# Designing a nanobody against ADP-ribosylation/crystallin J1

The target is a protein annotated as ADP-ribosylation/crystallin J1, or possibly one domain of it.

Target sequence: MAGTAFGRLTSPPMTERRTESGTTTLWRPTGPEELALVEASGWTAWPPRLPEQPIFYPVLNEDYAVRIARDWNVPASGSGHVTRFEADTAFLARYPVRRAGGETILELWVPAEELTEFNRHIVGRIEVVREFHAPA

Starting nanobody: QVQLVESGGGLVQAGGSLRLSCAASGSIRNVLGMGWYRQAPGKQRELVATIIFFTTIYYADSVKGRFTISRDNAKNTVYLQMNSLKPEDTAVYYCRHMYIRRGSYDDYWGQGTQVTVSS

The predicted pose of the binder on its target:
């Protein structure tokens, strides 16, 4: 499963007309503060990066996001959430798939200054698909 | 503020060895992973080796059997032992530490150390 989930399929020639747009599924593990800002956006946008965070990291594997949310966000913040969203595949071609580990530890590196435009290419809503909480 | 300081780069002949070190200048909590990336001129930065999720180690296919990643958690330091070096290993090598801060996924990068392997 290594490789690009959304290859560079800007096939050259013939798409001046209305074309079928494809979307690519992305995930992001998040803590309660970032999640609250996503909710405040109406579930349509990721917030600007914190100072000195030059890159926004959506990931390409749900299990990658689950491990972060469960095992790191919960101890750090009391809860962790896995979000899922769709983004235009053609737009994402500008971001090569990056490995952060094995074949299913894949992410995109979206520069902080490009995040406003990235948000405009999210299709539909950002959804919570997993939740984890510290034991009572 | 945490800074990552790489050392150990340099010029070496093919077949030689180098050991890279990357030390954090401060305490980092909730460390998710530590690793090495490299970037040759005109190419994208690529993963070389990583220790992620505490103990899981991965290597790029091009370096398996030649490079070994290790860490010293007490010193927040990651190492890359590079043996049997090839001209194709020539690149700037960057250290990455990934961690979670409340509400945010974050990392630090080193400034890079040049490795040049002459034929």
């Amino acid at each position: 499963m290594a490789g690009t989930a959304f290859g560079r399929l800007t096939s050259p020639p013939m798409t001046e007309r209305r074309t079928e747009s494809g979307t690519t599924t992305l995930w992001r593990p998040t803590g309660p503060e970032e999640l609250a800002l996503v909710e405040a956006s109406g579930w349509t946008a990721w917030p600007p990066r914190l100072p000195e965070q030059p890159i926004f990291y959506p990931v390409l594997n749900e299990d990658y996001a689950v491990r972060i949310a469960r095992d790191w966000n919960v101890p750090a913040s009391g809860s962790g959430h896995v979000t899922r969203f769709e983004a235009d595949t053609a737009f994402l071609a500008r971001y090569p798939v990056r490995r952060a580990g094995g074949e299913t530890i894949l992410e995109l590196w979206v520069p902080a200054e490009e995040l406003t435009e990235f948000n405009r290419h999210i299709v539909g809503r950002i959804e919570v698909v997993r939740e984890f909480h510290a034991p009572a | 503020q945490v800074q990552l300081v790489e050392s150990g780069g340099g010029l070496v002949q093919a077949g030689g060895s180098l050991r890279l070190s990357c030390a954090a200048s401060g305490s980092i909590r909730n460390v998710l992973g530590m690793g090495w990336y490299r970037q040759a001129p005109g190419k994208q930065r690529e993963l070389v080796a990583t220790i992620i999720f505490f103990t899981t180690i991965y290597y790029a296919d091009s370096v398996k059997g030649r490079f070994t990643i290790s860490r010293d958690n007490a010193k927040n330091t990651v190492y890359l032992q590079m043996n049997s070096l090839k001209p194709e290993d020539t690149a700037v090598y960057y250290c990455r530490h990934m961690y979670i801060r409340r509400g945010s996924y974050d990392d630090y990068w080193g400034q890079g150390t040049q490795v040049t392997v002459s034929s």

The site includes a helical face bearing the target's Y64, R67, I68 and W72, a stretch from L50 to V59, and loop residues from R98 to W109. The nanobody meets it with all three CDRs and part of its framework. Numbering is sequential along each chain rather than by an antibody scheme.

All structures and effects described here are predictions from a structural model, unverified by experiment. Every change is made in the binder, and each mutant is compared with the parent, the best design up to that point.

1. True or false: F54M/I100L is predicted to strengthen binding. True; modelled binding improves. In CDR3, I100 lies against the target's I68 and W72, whereas leucine, which branches farther from the backbone, meets W72 and N73. In CDR2, position 54 only grazes the target's W72 as either phenylalanine or methionine. This mutant alone cannot show which change matters, and both are carried into the new parent.

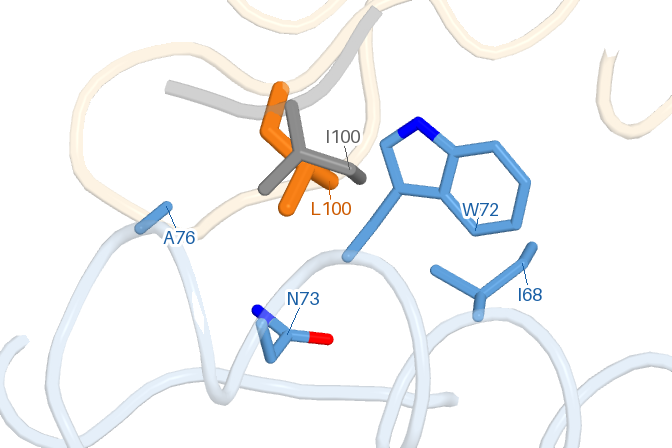
I100L is shown near the target's I68, W72, N73 and A76, with the old side chain gray, the new one orange and target residues blue. Only one of the repeated predictions is pictured each time, with dashes for its possible hydrogen bonds; the text counts only contacts that most of the models share.

2. Might G33V/R101V be expected to bind more poorly? Yes, much poorer binding is expected. CDR3's R101 forms a salt bridge with the target's E52, while valine merely touches E52 and makes a backbone hydrogen bond to Q53. Position 33 in CDR1 has no lasting target contact either way, yet the binder's V31 and L100 both lose hold of the target's W72. A branched side chain replacing glycine may disturb the loops, but the two changes cannot be separated here.

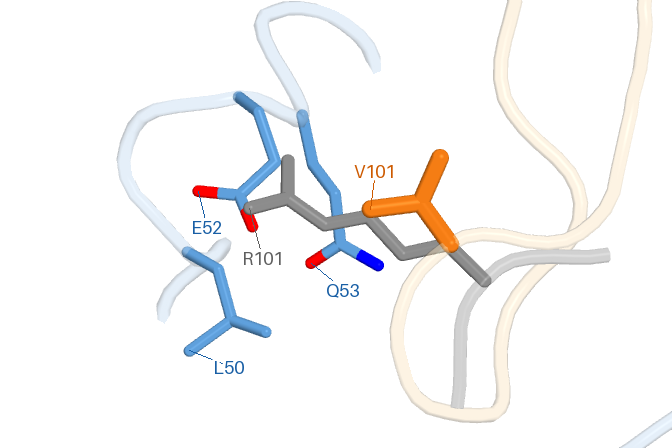
R101V is shown with the target's L50, E52 and Q53.

3. Is G103K expected to be affinity-enhancing or affinity-reducing? It is expected to be strongly reducing. G103 in CDR3 uses its backbone to hydrogen-bond with the target's N73 and the backbone of G31. Lysine loses both bonds and only skims the nearby surface, including the target's E34 and L50. Glycine probably permits a close approach or a backbone shape that lysine cannot match.

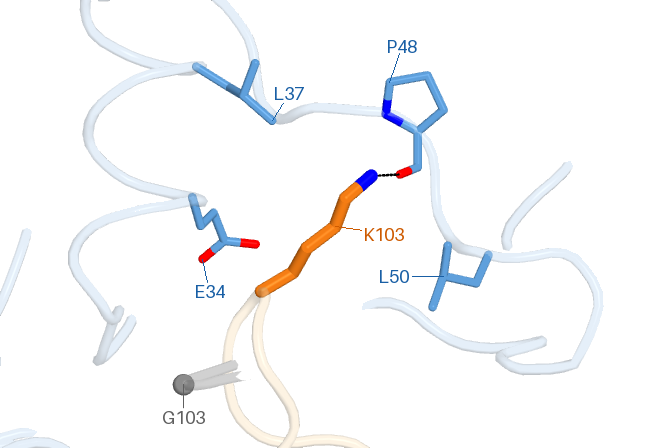
G103K is shown with the target's E34, L37, P48 and L50, with the old binder laid onto the new pose.

4. Is L100I a weaker or stronger partner in the model? Apparently neither. Restoring isoleucine in CDR3 trades contact with the target's N73 for I68 and keeps W72, so either aliphatic side chain seems to serve. This points to F54M as the likelier source of the first mutant's gain, although its contacts do not explain why. The parent keeps L100.

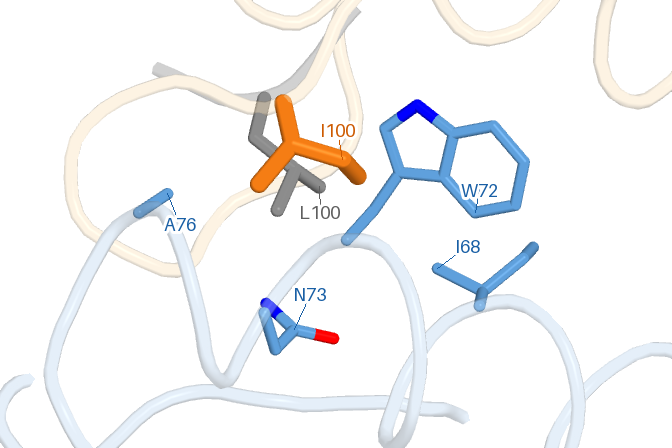
L100I is shown with the target's I68, W72, N73 and A76.

5. True or false: T56R/S104N strengthens predicted binding. False; it is essentially unchanged. T56 in CDR2 makes no persistent contact, and arginine there brings a positive charge near the target's R67. In CDR3, S104 brushes the target's R28 and E34, while asparagine rests more fully against E34. The added contact and possible repulsion may cancel, or both may be minor. Neither change is kept.

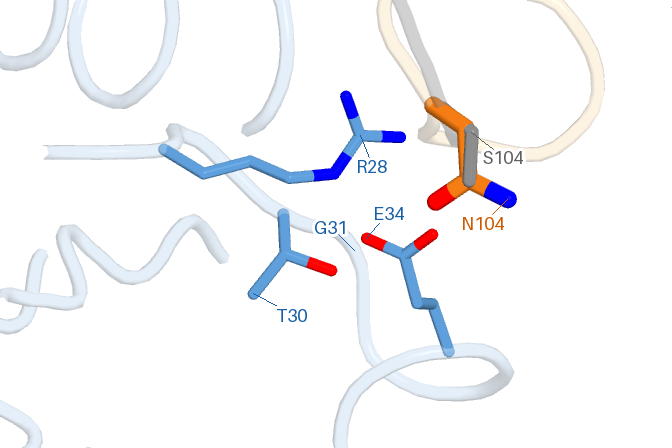
S104N is shown with the target's R28, T30, G31 and E34.

6. Might F53L/Y58F be expected to bind more poorly? Yes, the predicted loss is large. F53 in CDR2 spans the target's Y64, R67, W72 and I105, but leucine reaches only R67 and W72. Position 58, also in CDR2, stays against the target's G101 and G102 without its hydroxyl. The missing ring at 53 is the likelier cause, since a broad aromatic face suits this partly aromatic patch, though neither change is tried alone.

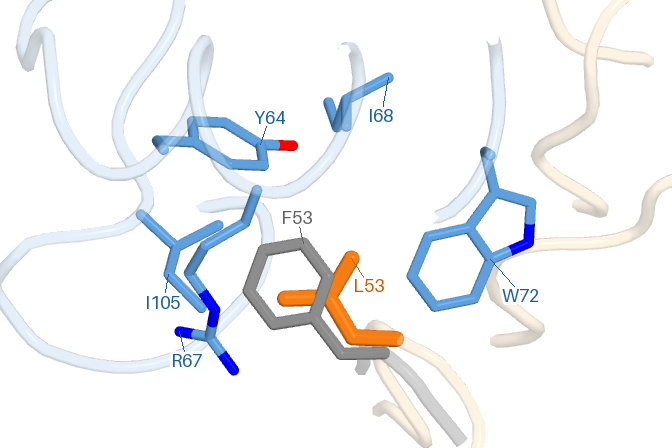
F53L is shown with the target's Y64, R67, I68, W72 and I105.

7. Is Y105M expected to be affinity-enhancing or affinity-reducing? It is expected to be enhancing. Y105 in CDR3 touches the target's Y57 and hydrogen-bonds to Y64 and E107. Methionine gives up those bonds and settles among the target's P29, Y57, V59 and I68. A flexible, nonpolar chain seems to fit this hydrophobic pocket better than a rigid ring with a polar tip. Y105M joins the parent.

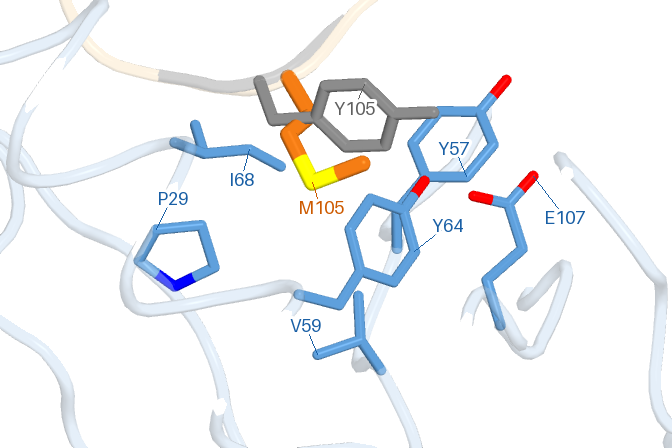
Y105M is shown with the target's P29, Y57, V59, Y64, I68 and E107.

8. Is G103I predicted to be a weaker or stronger partner? Much weaker, it appears. Isoleucine leans on the target's E33 and L50 but forfeits glycine's backbone bonds to G31 and N73. The binder's M105 also loses the target's P29 and V59, and a new salt bridge from binder R102 to target E33 does not compensate. Both a charged and a hydrophobic replacement fare badly, suggesting that this CDR3 position needs glycine's small size or flexibility.

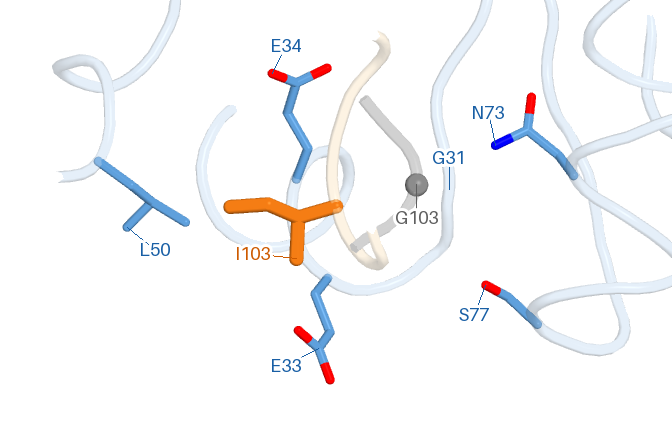
G103I is shown with the target's G31, E33, E34, L50, N73 and S77.

9. True or false: R101H/M105L is predicted to strengthen binding. False; modelled binding stays about the same. Histidine at 101 exchanges the salt bridge with the target's E52 for contact with L50. Leucine at 105 keeps the target's Y57 and I68 but misses P29 and V59. The binder's R102 meanwhile pairs with the target's E33. Another sizeable aliphatic residue thus seems acceptable in the pocket, and the E52 bridge looks dispensable. The parent stays as it is.

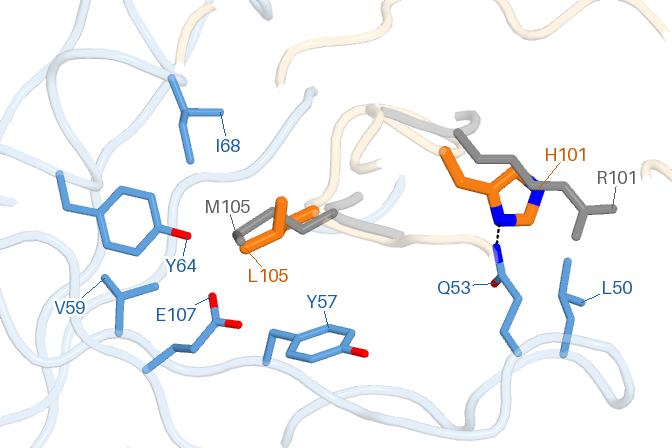
M105L and R101H are shown with the target's L50, Q53, Y57, V59, Y64, I68 and E107.

10. Might L32F/D107S be expected to bind more poorly? No; it is predicted to bind better. In CDR1, phenylalanine meets the same target residues as leucine, I68 and W72, perhaps covering them more fully. In CDR3, serine stays against the target's Y57 but drops aspartate's hydrogen bond to it. Removing that negative charge could help in the vicinity of the target's E107. Elsewhere, the binder's T50 gains a hydrogen bond to the backbone of target A100, and binder R102 bridges to target E33. Credit cannot be divided between the changes, and both enter the parent.

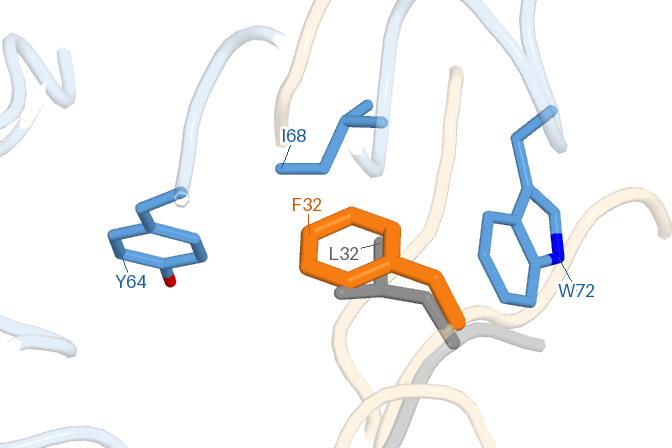
L32F is shown with the target's Y64, I68 and W72.

11. Is D106E expected to be affinity-enhancing or affinity-reducing? It is expected to be neither. D106 in CDR3 touches and hydrogen-bonds to the target's Q53. The longer glutamate does the same and adds a salt bridge with the target's R49. Surface charge pairs compete with water and often yield little, which may explain the lack of gain. The parent keeps D106.

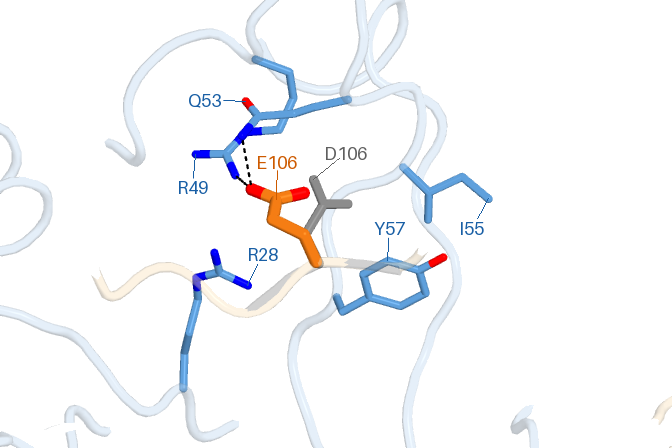
D106E is shown with the target's R28, R49, Q53, I55 and Y57.

12. Is R96F/M105S a weaker or stronger partner in the model? Far weaker, it appears. R96, at the base of CDR3, forms a salt bridge with the target's E107, whereas phenylalanine finds no stable contact. Serine at 105 abandons methionine's contacts with the target's P29, Y57, V59, Y64 and I68, offering just a backbone hydrogen bond to R28. Both the lost charge pair and the vacated hydrophobic pocket plausibly contribute.

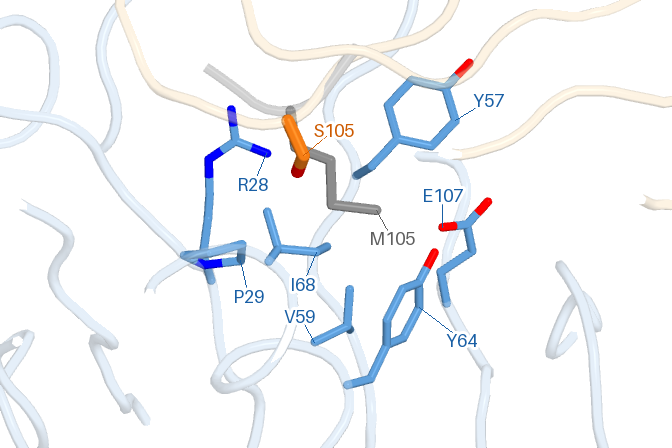
M105S is shown with the target's R28, P29, Y57, V59, Y64, I68 and E107.

13. True or false: I52L/R96S strengthens predicted binding. False; it gets weaker. Position 52 in CDR2 touches the target's I105 as either isomer, although the binder's F53 loses that contact in the mutant. Serine at 96 leaves the target's E107 without its arginine partner. Both mutants lacking R96 do worse, which suggests that this salt bridge matters, though each carries a second change.

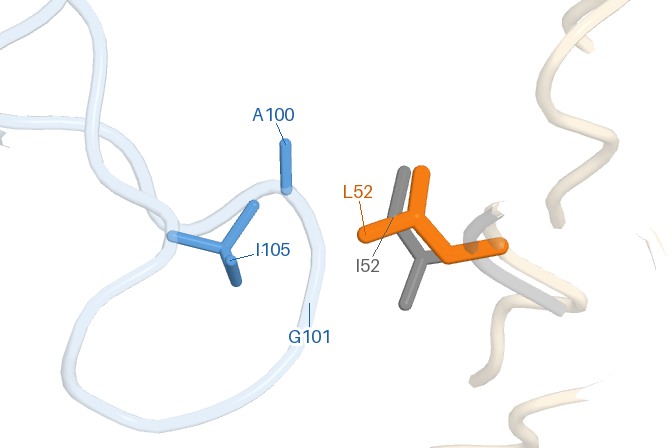
I52L is shown with the target's A100, G101 and I105.

14. Might S104R/D106G be expected to bind more poorly? No; predicted binding is similar. In CDR3, arginine turns serine's glancing contacts into firmer ones with the target's E34 and L50, plus hydrogen bonds involving P48 and Q53. It also approaches the like-charged target R49. Glycine at 106 loses aspartate's hydrogen bond to the target's Q53, but the binder's Y99 supplies one. Gains and losses may balance, and the parent is retained.

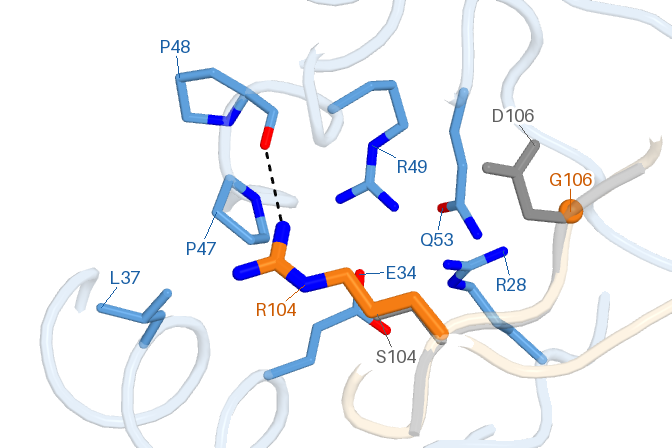
S104R and D106G are shown with the target's R28, E34, L37, P47, P48, R49 and Q53.

15. Is F32Y/Y58E expected to be affinity-enhancing or affinity-reducing? Neither is expected. Tyrosine at 32 in CDR1 preserves the ring against the target's I68 and W72. Glutamate at 58 in CDR2 still lies along the target's G101 and G102, so an aromatic residue seems unnecessary there. That tolerance adds to the suspicion that F53L caused the drop in mutant 6. Neither change is carried forward.

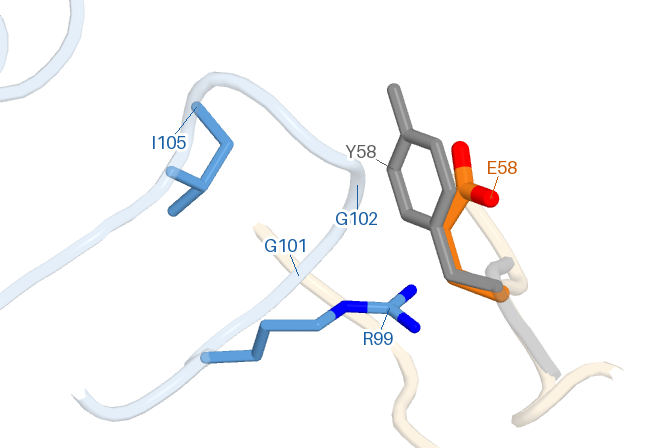
Y58E is shown with the target's R99, G101, G102 and I105.

16. Is R101Y predicted to be a weaker or stronger partner? Apparently neither. Tyrosine loses arginine's salt bridge with the target's E52 but stays against L50 and Q53. This CDR3 position evidently does not need a charge, so the drop in mutant 2 more likely reflects G33V or valine's short, branched shape. The parent keeps R101.

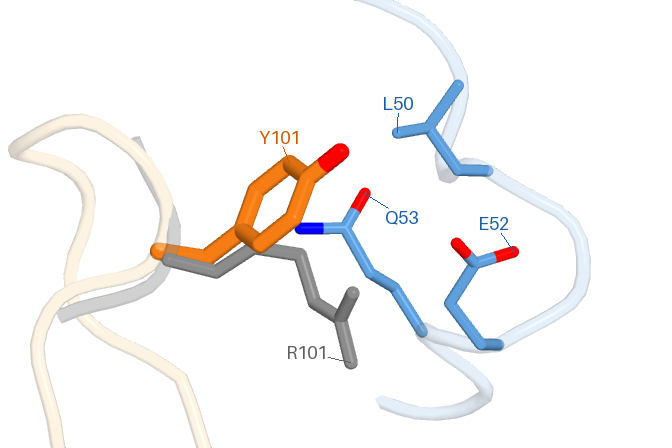
R101Y is shown with the target's L50, E52 and Q53.

17. True or false: D106S is predicted to strengthen binding. False; modelled binding is essentially unchanged. Serine preserves aspartate's hydrogen bond to the target's Q53 with less surface contact, while the binder's S104 gains bonds to the target's R28 and R49. Together with the glutamate and glycine results, this suggests that neither charge nor length is critical at this CDR3 position. The change is not kept.

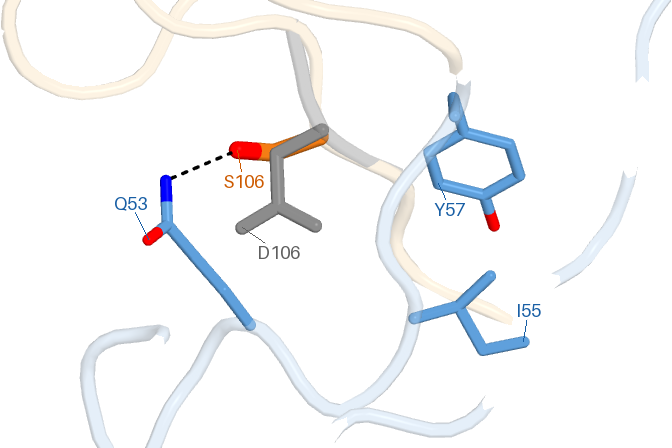
D106S is shown with the target's Q53, I55 and Y57.

The best design is mutant 10, which carries L32F/F54M/I100L/Y105M/D107S relative to the start. It is predicted to bind far better than the starting nanobody, and its interface is modelled with confidence.

Final sequence: QVQLVESGGGLVQAGGSLRLSCAASGSIRNVFGMGWYRQAPGKQRELVATIIFMTTIYYADSVKGRFTISRDNAKNTVYLQMNSLKPEDTAVYYCRHMYLRRGSMDSYWGQGTQVTVSS

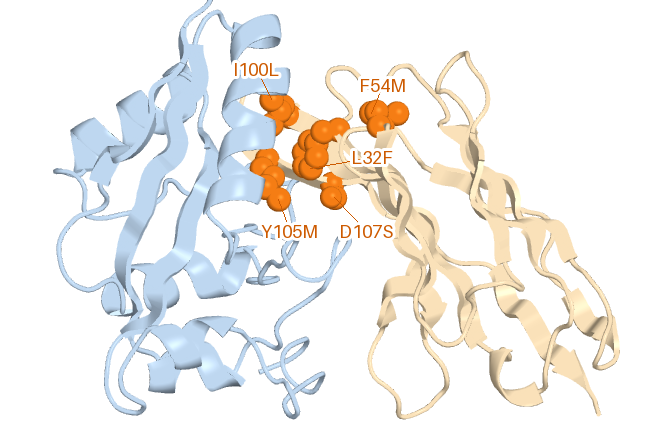
The final complex is shown with the target pale blue, the binder pale orange and the side chains that differ from the start as orange spheres.

The predictions favor a binder that covers the target's helical face around Y64, I68 and W72 with nonpolar side chains: aromatic rings at 32 and 53, methionine at 54, and leucine or isoleucine at 100. They favor methionine, or perhaps leucine, at binder position 105, in the pocket lined by the target's Y57 and I68. The binder's G103 should keep its backbone bonds to the target's G31 and N73, and its R96 should stay paired with the target's E107. Serine at binder position 107 is favored in combination with F32. Framework residues Y37, R45, L47 and W109, never varied, complete the interface against the target's R98 to G101 and its own W109.

Binder positions 58, 101, 104 and 106 accept several side chains, and extra polar contacts at 104 and 106 bring no predicted gain. The clearest thing to avoid is a bulky residue at 103. With less certainty, because the changes come in pairs, the predictions also disfavor shrinking F53, putting serine at 105, replacing R96 and combining valines at 33 and 101.